# Fitting an antibody to the helical face of an HMA domain

The surface this binder covers is made of two helical stretches and their neighbouring loops, where small and nonpolar residues lie among longer polar ones. It belongs to an HMA domain-containing protein from Ricinus communis, and the binder is an antibody Fv with a heavy and a light chain. Every structure and outcome here comes from computation, and no affinity has been measured.

Target sequence: MDKVTLHIDGMACGGCAATVQKVLSGIEGVADAQVSHQTASAEITYDASKVQPATLASAVTQAGYPAK

Starting binder: VH: EVQLVESGPALVKPTQTLTLTCSFSGFSLSTGGVAGSWIRQPPGKALEWLALILKLGDVNYITYSSSLKTRLTISKDTSKSQVVLTMTNMDPVDTATYYCARGTKLNGIHFHDLDLWGRGTLVTVSS VL: QPVLTQPPSASGTPGQRVTISCSGSSSNIGSFDVSWYQQVPGTAPKLLIYGNDERLSGVPDRFSGSKSATSASLAISGLQSEDEADYYCAADEDIKKFILVFGGGTKLTVL

Residues are numbered sequentially along each chain, not by an antibody convention. Binder residues are marked heavy or light. Each design is made from, and compared with, the best one so far, called the template.

## 1. Heavy position 56

Is the heavy p.Leu56Tyr variant predicted to be a stronger binder than the template? No, far weaker.

Heavy Leu56, in CDR-H2, packs against target Val23, Ala59, Gln62 and Ala63, bridging both helical stretches. With tyrosine there, the complex cannot be modelled reliably. The likely reason is fit: a compact, branched side chain suits this mostly nonpolar patch better than a long, rigid ring tipped with a hydroxyl. Leucine stays.

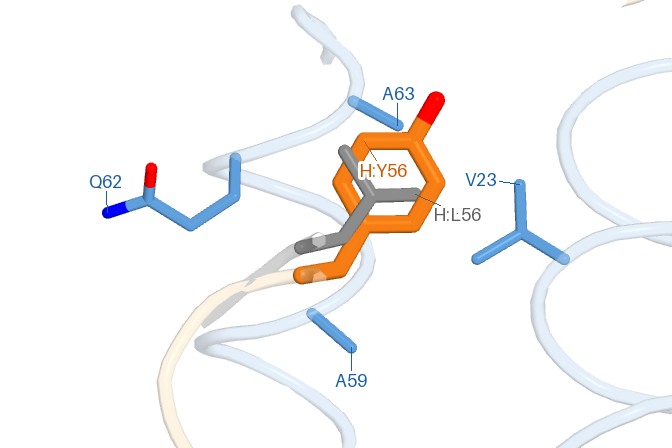
Heavy p.Leu56Tyr beside target Val23, Ala59, Gln62 and Ala63, with the old side chain gray, the new one orange and target residues blue. Each close-up shows one of several predicted models, with close polar atoms joined by dashes; the text follows the consensus of the predictions, so the two can differ.

## 2. Heavy position 105

How does heavy p.Lys105Gln rate as a modification to predicted binding? Beneficial, most likely.

Heavy Lys105, in CDR-H3, rests against target Ala63. The glutamine instead packs on target Tyr65 and forms a hydrogen bond with it. A neutral amide can both donate and accept hydrogen bonds, and it probably sits more comfortably than a positive charge beside these uncharged residues. This design becomes the template.

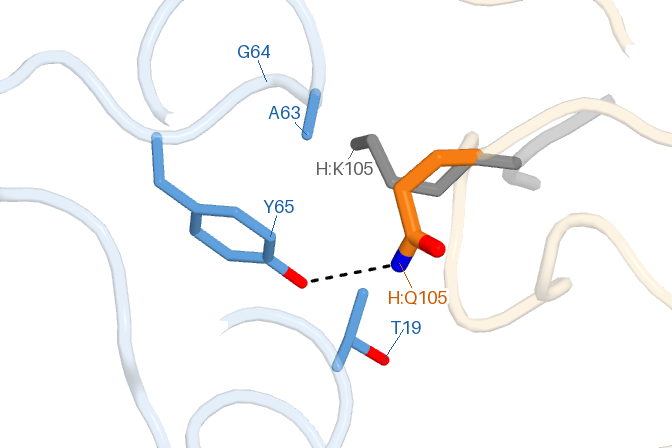
Heavy p.Lys105Gln with target Thr19, Ala63, Gly64 and Tyr65.

## 3. Light position 95

Is the light p.Ile95Arg variant expected to bind the target worse? No, better.

Light Ile95, in CDR-L3, only grazes target Lys22. Arginine reaches target Gln21, lying against it and making a hydrogen bond that isoleucine's side chain cannot offer. Elsewhere, heavy His110 gains packing on target Cys16 and heavy Phe111 on target Thr19, while heavy Leu56 loses touch with target Ala59. The benefit may therefore combine a new polar contact with a small resettling of the interface. The arginine joins the template.

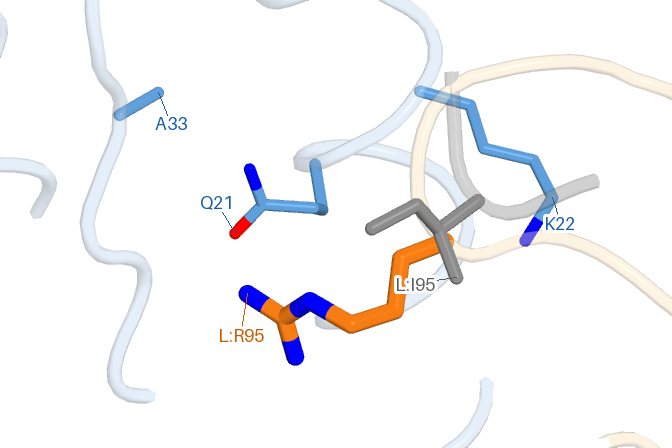
Light p.Ile95Arg with target Gln21, Lys22 and Ala33.

## 4. Heavy positions 57 and 110, light position 32

Does heavy p.Gly57Val + heavy p.His110Arg + light p.Phe32Asn improve predicted binding? No, it makes it far worse.

In CDR-H2, heavy Val57 packs on target Ser58 and Gln62, where glycine had scant contact. In CDR-H3, heavy His110 had packed on target Gly15 and Cys16 and hydrogen-bonded to Thr19, but the arginine merely skims Gly15 and Thr19. In CDR-L1, light position 32 trades packing on target Ala18 for a hydrogen bond to Lys22.

Some contacts appear elsewhere, but heavy Tyr61 loses its hydrogen bond to the target Val23 backbone, and light Asp94 loses its backbone bond to target Lys22. The new contacts seem not to repay the lost ones, though no single substitution can be blamed. The template is unchanged.

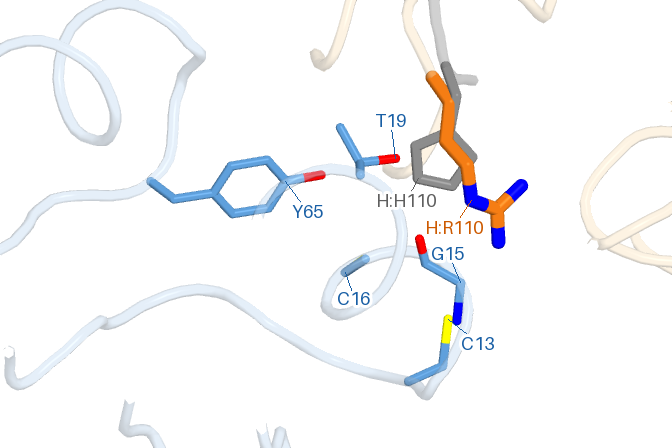
Heavy p.His110Arg with target Cys13, Gly15, Cys16, Thr19 and Tyr65.

## 5. Light position 92

Is the light p.Asp92Thr variant a stronger binder than the template in the model? No, much weaker.

Light Asp92, in CDR-L3, forms a salt bridge with target Lys22. Threonine has no charge to offer the lysine, and the variant finds no convincing binding position. This suggests that the ion pair helps anchor the light chain. Aspartate is retained.

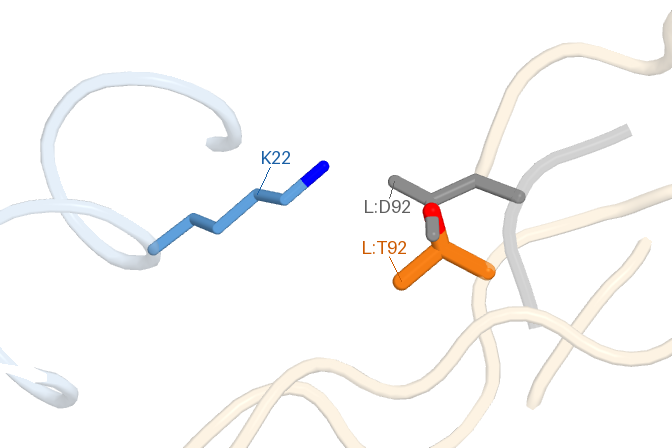
Light p.Asp92Thr with target Lys22.

## 6. Heavy position 56, light positions 92 and 95

How does heavy p.Leu56Tyr + light p.Asp92Leu + light p.Arg95Pro rate for computed binding? Very harmful, most likely.

The substitutions replace the leucine that packs on target Val23, Gln62 and Ala63, the aspartate paired with target Lys22, and the arginine bonded to target Gln21. No dependable complex emerges. The tyrosine alone was very damaging in design 1, and light Leu92 lacks the charge just as threonine did. Proline may also constrain CDR-L3, but its share cannot be separated. None is kept.

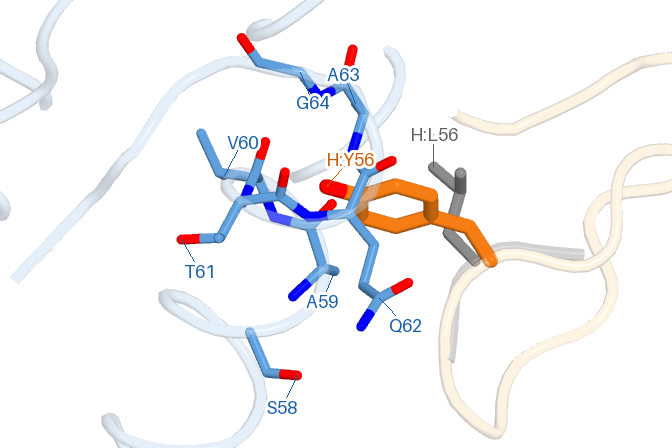
Heavy p.Leu56Tyr, with the variant laid onto the template's pose, near target Ala59, Gln62 and Ala63.

## 7. Heavy position 61

Is the heavy p.Tyr61Arg variant predicted to bind worse? Yes, far worse.

Heavy Tyr61, in CDR-H2, packs on target Val23 and Gly26 and hydrogen-bonds to the Val23 backbone. With arginine, the binder's placement becomes uncertain. Arginine can donate hydrogen bonds too, so what is probably missing is the flat ring, which can lie close over a glycine while holding its hydroxyl in place. Tyrosine remains.

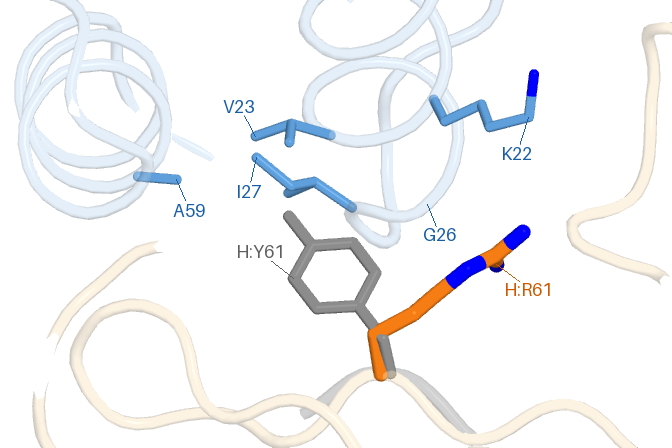
Heavy p.Tyr61Arg, with the variant laid onto the template's pose, near target Val23, Gly26 and Ile27.

## 8. Heavy positions 36 and 110, light position 97

Does heavy p.Gly36Ala + heavy p.His110Arg + light p.Lys97Gly improve modelled binding? Yes.

Heavy position 36, in CDR-H1, has no lasting target contact as either residue. Heavy Arg110 leaves histidine's place by target Gly15, Cys16 and Thr19 to pack on and hydrogen-bond with target Tyr65, displacing heavy Gln105 from that role. In CDR-L3, light Lys97 hardly met target Lys22, whereas glycine makes a backbone hydrogen bond to it. Removing a positive charge near that lysine may help.

Heavy Thr31 also gains a backbone bond to target Gln62. Heavy Leu56 regains target Ala59 and light Phe32 packs on target Lys22, while heavy Phe111 lets go of target Thr19. Credit belongs to the combination, especially as the same arginine featured in the much weaker prediction for design 4. All three substitutions enter the template.

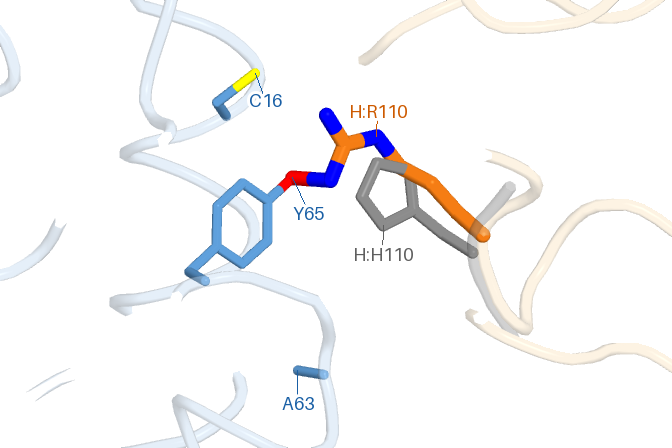
Heavy p.His110Arg, with the old binder laid onto the new pose, near target Cys16, Ala63 and Tyr65.

## 9. Heavy position 111

Is the heavy p.Phe111Lys variant computed to be a stronger binder than the template? No, far weaker.

Heavy Phe111, in CDR-H3, packs on target Ala63. Lysine replaces a broad nonpolar surface with a flexible, charged chain, and no trustworthy pose results. Alanine offers nothing to offset a buried charge, which plausibly explains the loss. Phenylalanine stays.

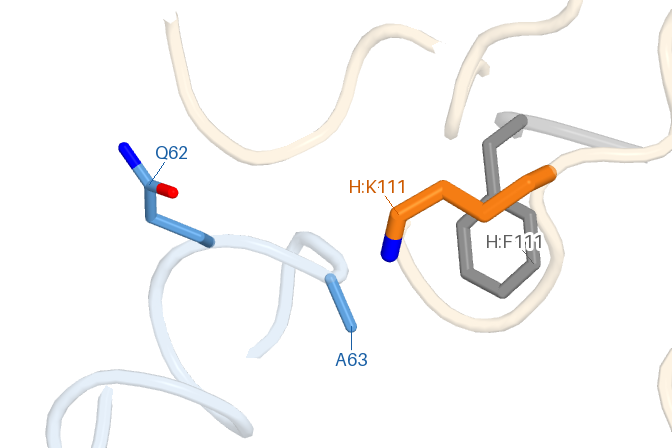
Heavy p.Phe111Lys, with the variant laid onto the template's pose, near target Gln62 and Ala63.

## 10. Heavy position 60

How does heavy p.Asn60Gln rate as a change to expected binding? Neutral, most likely.

Heavy Asn60 lies in CDR-H2 between residues that touch the target, but it makes no consistent contact itself, and neither does glutamine. Lengthening an amide that has no partner on the target seems to matter little. The template keeps asparagine.

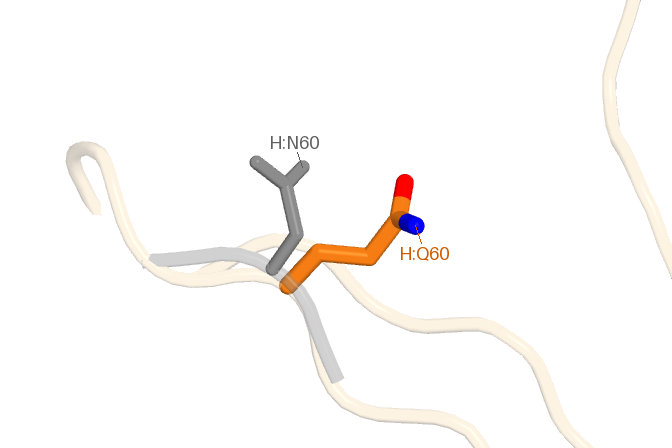
Heavy p.Asn60Gln, with no target residue near enough to be drawn.

## 11. Light position 94

Is the light p.Asp94Tyr variant expected to bind worse? Yes, much worse.

Light Asp94, in CDR-L3, only brushes target Lys22, yet the tyrosine variant cannot be placed on the target with confidence. So slight a contact does not explain the result. Aspartate may support the loop's shape or add useful negative charge near the lysine. It is retained.

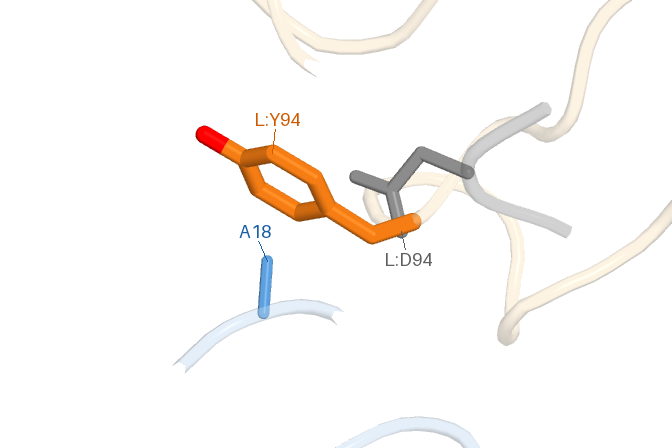
Light p.Asp94Tyr with target Ala18.

## 12. Heavy positions 32 and 112, light position 32

Does heavy p.Gly32Ser + heavy p.His112Asp + light p.Phe32Asp improve predicted binding? No, it makes it worse.

Heavy Ser32, in CDR-H1, turns glycine's marginal contact with target Gln62 into a hydrogen bond. Heavy Asp112, in CDR-H3, just reaches target Lys22, where histidine had no steady contact. Light Asp32 gives up packing on target Ala18 and Lys22 for a salt bridge to the lysine.

Meanwhile, backbone hydrogen bonds disappear from heavy Thr31 and Gly57 to target Gln62, and from light Glu93 to target Lys22. Heavy Arg110 also ends up near the like-charged lysine. These costs apparently outweigh the gains, and the template stands.

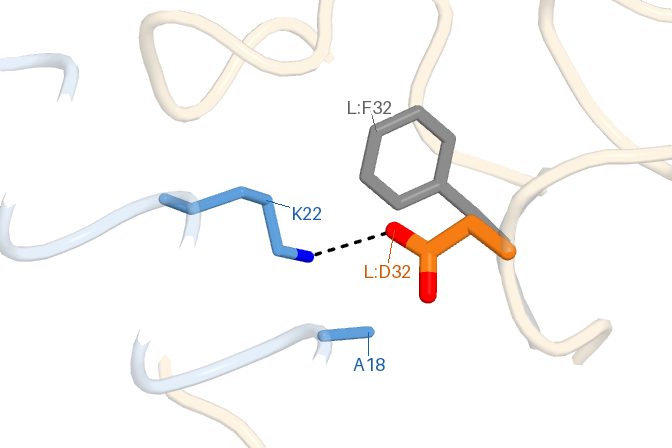
Light p.Phe32Asp, with the old binder laid onto the new pose, near target Ala18 and Lys22.

## 13. Light position 32

Is the light p.Phe32Asp variant a stronger predicted binder than the template? No, far weaker.

The salt bridge to target Lys22 forms again, but the ring's packing is gone, as are the backbone hydrogen bonds from light Glu93, Arg95 and Gly97 to that lysine. Phenylalanine may hold the lysine where CDR-L3 can grip it, a job an added charge does not do. The milder loss in design 12 hints that its other substitutions partly compensate. Phenylalanine is kept.

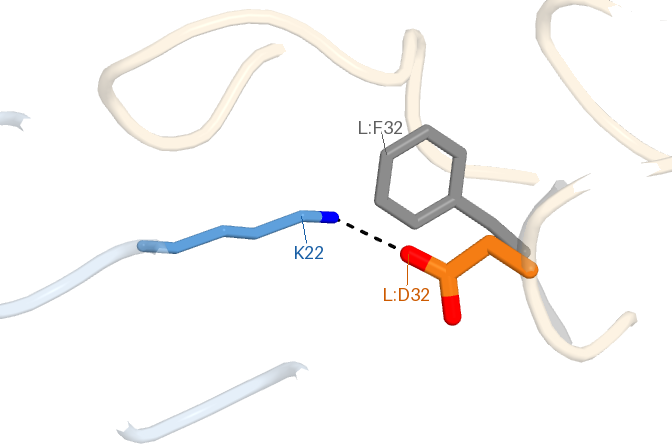
Light p.Phe32Asp, with the old binder laid onto the new pose, beside target Lys22.

## 14. Light positions 31, 33 and 94

How does light p.Ser31His + light p.Asp33Glu + light p.Asp94Ile rate for modelled binding? Strongly harmful, most likely.

All three original residues make only glancing contacts: in CDR-L1, light Ser31 with target Gly14, Gly15 and Ala18 and light Asp33 with target Cys13, and in CDR-L3, light Asp94 with target Lys22. The variant yields no reliable pose, which those contacts do not explain. Losing light Asp94 is a suspect, given design 11, but the larger CDR-L1 side chains could also crowd the target. Nothing is carried forward.

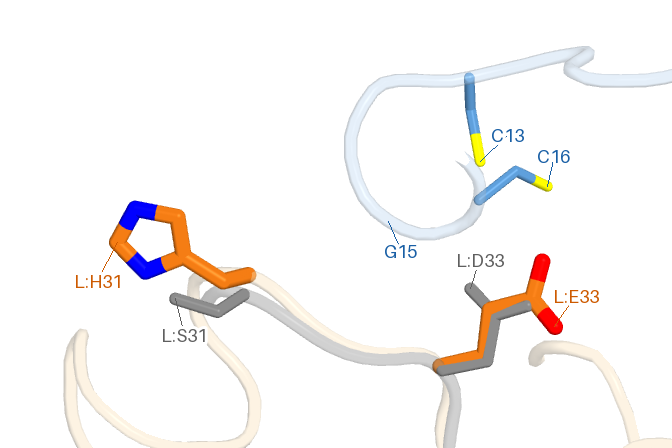
Light p.Ser31His + light p.Asp33Glu, with the variant laid onto the template's pose, near target Cys13, Gly15 and Cys16.

## 15. Heavy position 33

Is the heavy p.Gly33Asp variant predicted to bind worse? Yes, worse.

Heavy Gly33, in CDR-H1, makes a backbone hydrogen bond to target Gln62. Aspartate scarcely reaches the glutamine, and the backbone bond from heavy Thr31 to it is lost as well. Glycine probably allows a close approach or a loop shape that aspartate hinders. The template is unchanged.

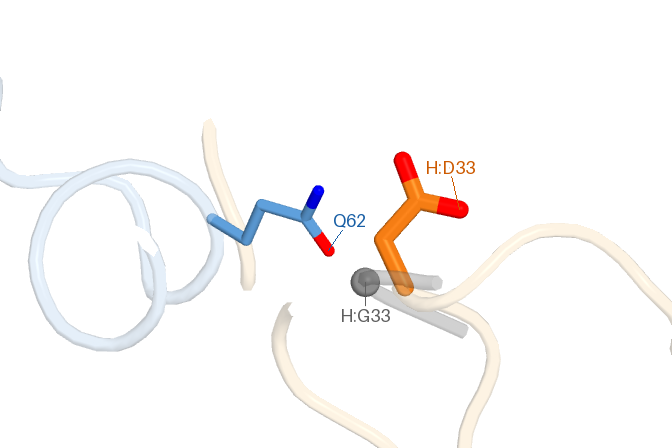
Heavy p.Gly33Asp with target Gln62.

## What this target wants from a binder

Design 8 is the best overall, carrying heavy p.Gly36Ala + heavy p.Lys105Gln + heavy p.His110Arg + light p.Ile95Arg + light p.Lys97Gly. It is predicted to bind far better than the starting binder, with moderate confidence in the modelled interface.

Final binder: VH: EVQLVESGPALVKPTQTLTLTCSFSGFSLSTGGVAASWIRQPPGKALEWLALILKLGDVNYITYSSSLKTRLTISKDTSKSQVVLTMTNMDPVDTATYYCARGTQLNGIRFHDLDLWGRGTLVTVSS VL: QPVLTQPPSASGTPGQRVTISCSGSSSNIGSFDVSWYQQVPGTAPKLLIYGNDERLSGVPDRFSGSKSATSASLAISGLQSEDEADYYCAADEDRKGFILVFGGGTKLTVL

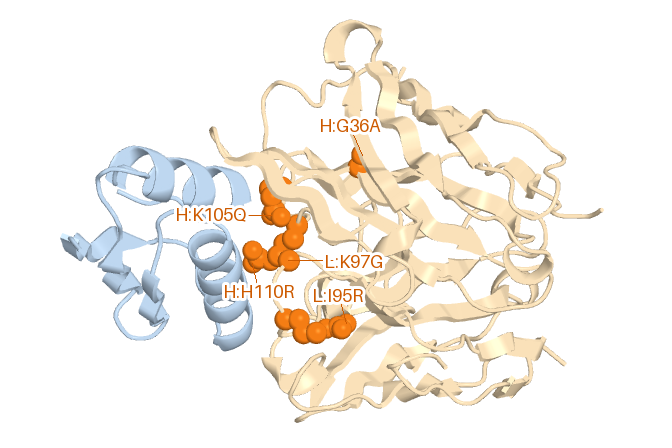
The whole final complex, with the target pale blue, the binder pale orange and the side chains that differ from the start as orange spheres.

The predictions favor close nonpolar packing on target Val23, Gly26, Ala59 and Ala63, supplied by leucine at heavy 56, tyrosine at heavy 61 and phenylalanine at heavy 111. Next to that patch, they favor neutral glutamine over lysine at heavy 105, where it finally rests on target Ala63 and Gly64. Heavy Arg110 engages target Tyr65, though its benefit is seen only in combination. Target Gln62 is held by the backbones of heavy Thr31, Gly33 and Gly57, and glycine is preferred to aspartate at heavy 33.

Around target Lys22, the predictions favor aspartate at light 92 for the salt bridge, a ring at light 32 for packing, and a CDR-L3 that offers backbone hydrogen bonds through light Glu93, Arg95 and Gly97. They argue against tyrosine at heavy 56, positive charges in place of the rings at heavy 61 and 111, and bulky replacements for light Asp94. They also warn against gaining a salt bridge at the cost of the packing and backbone bonds already in place.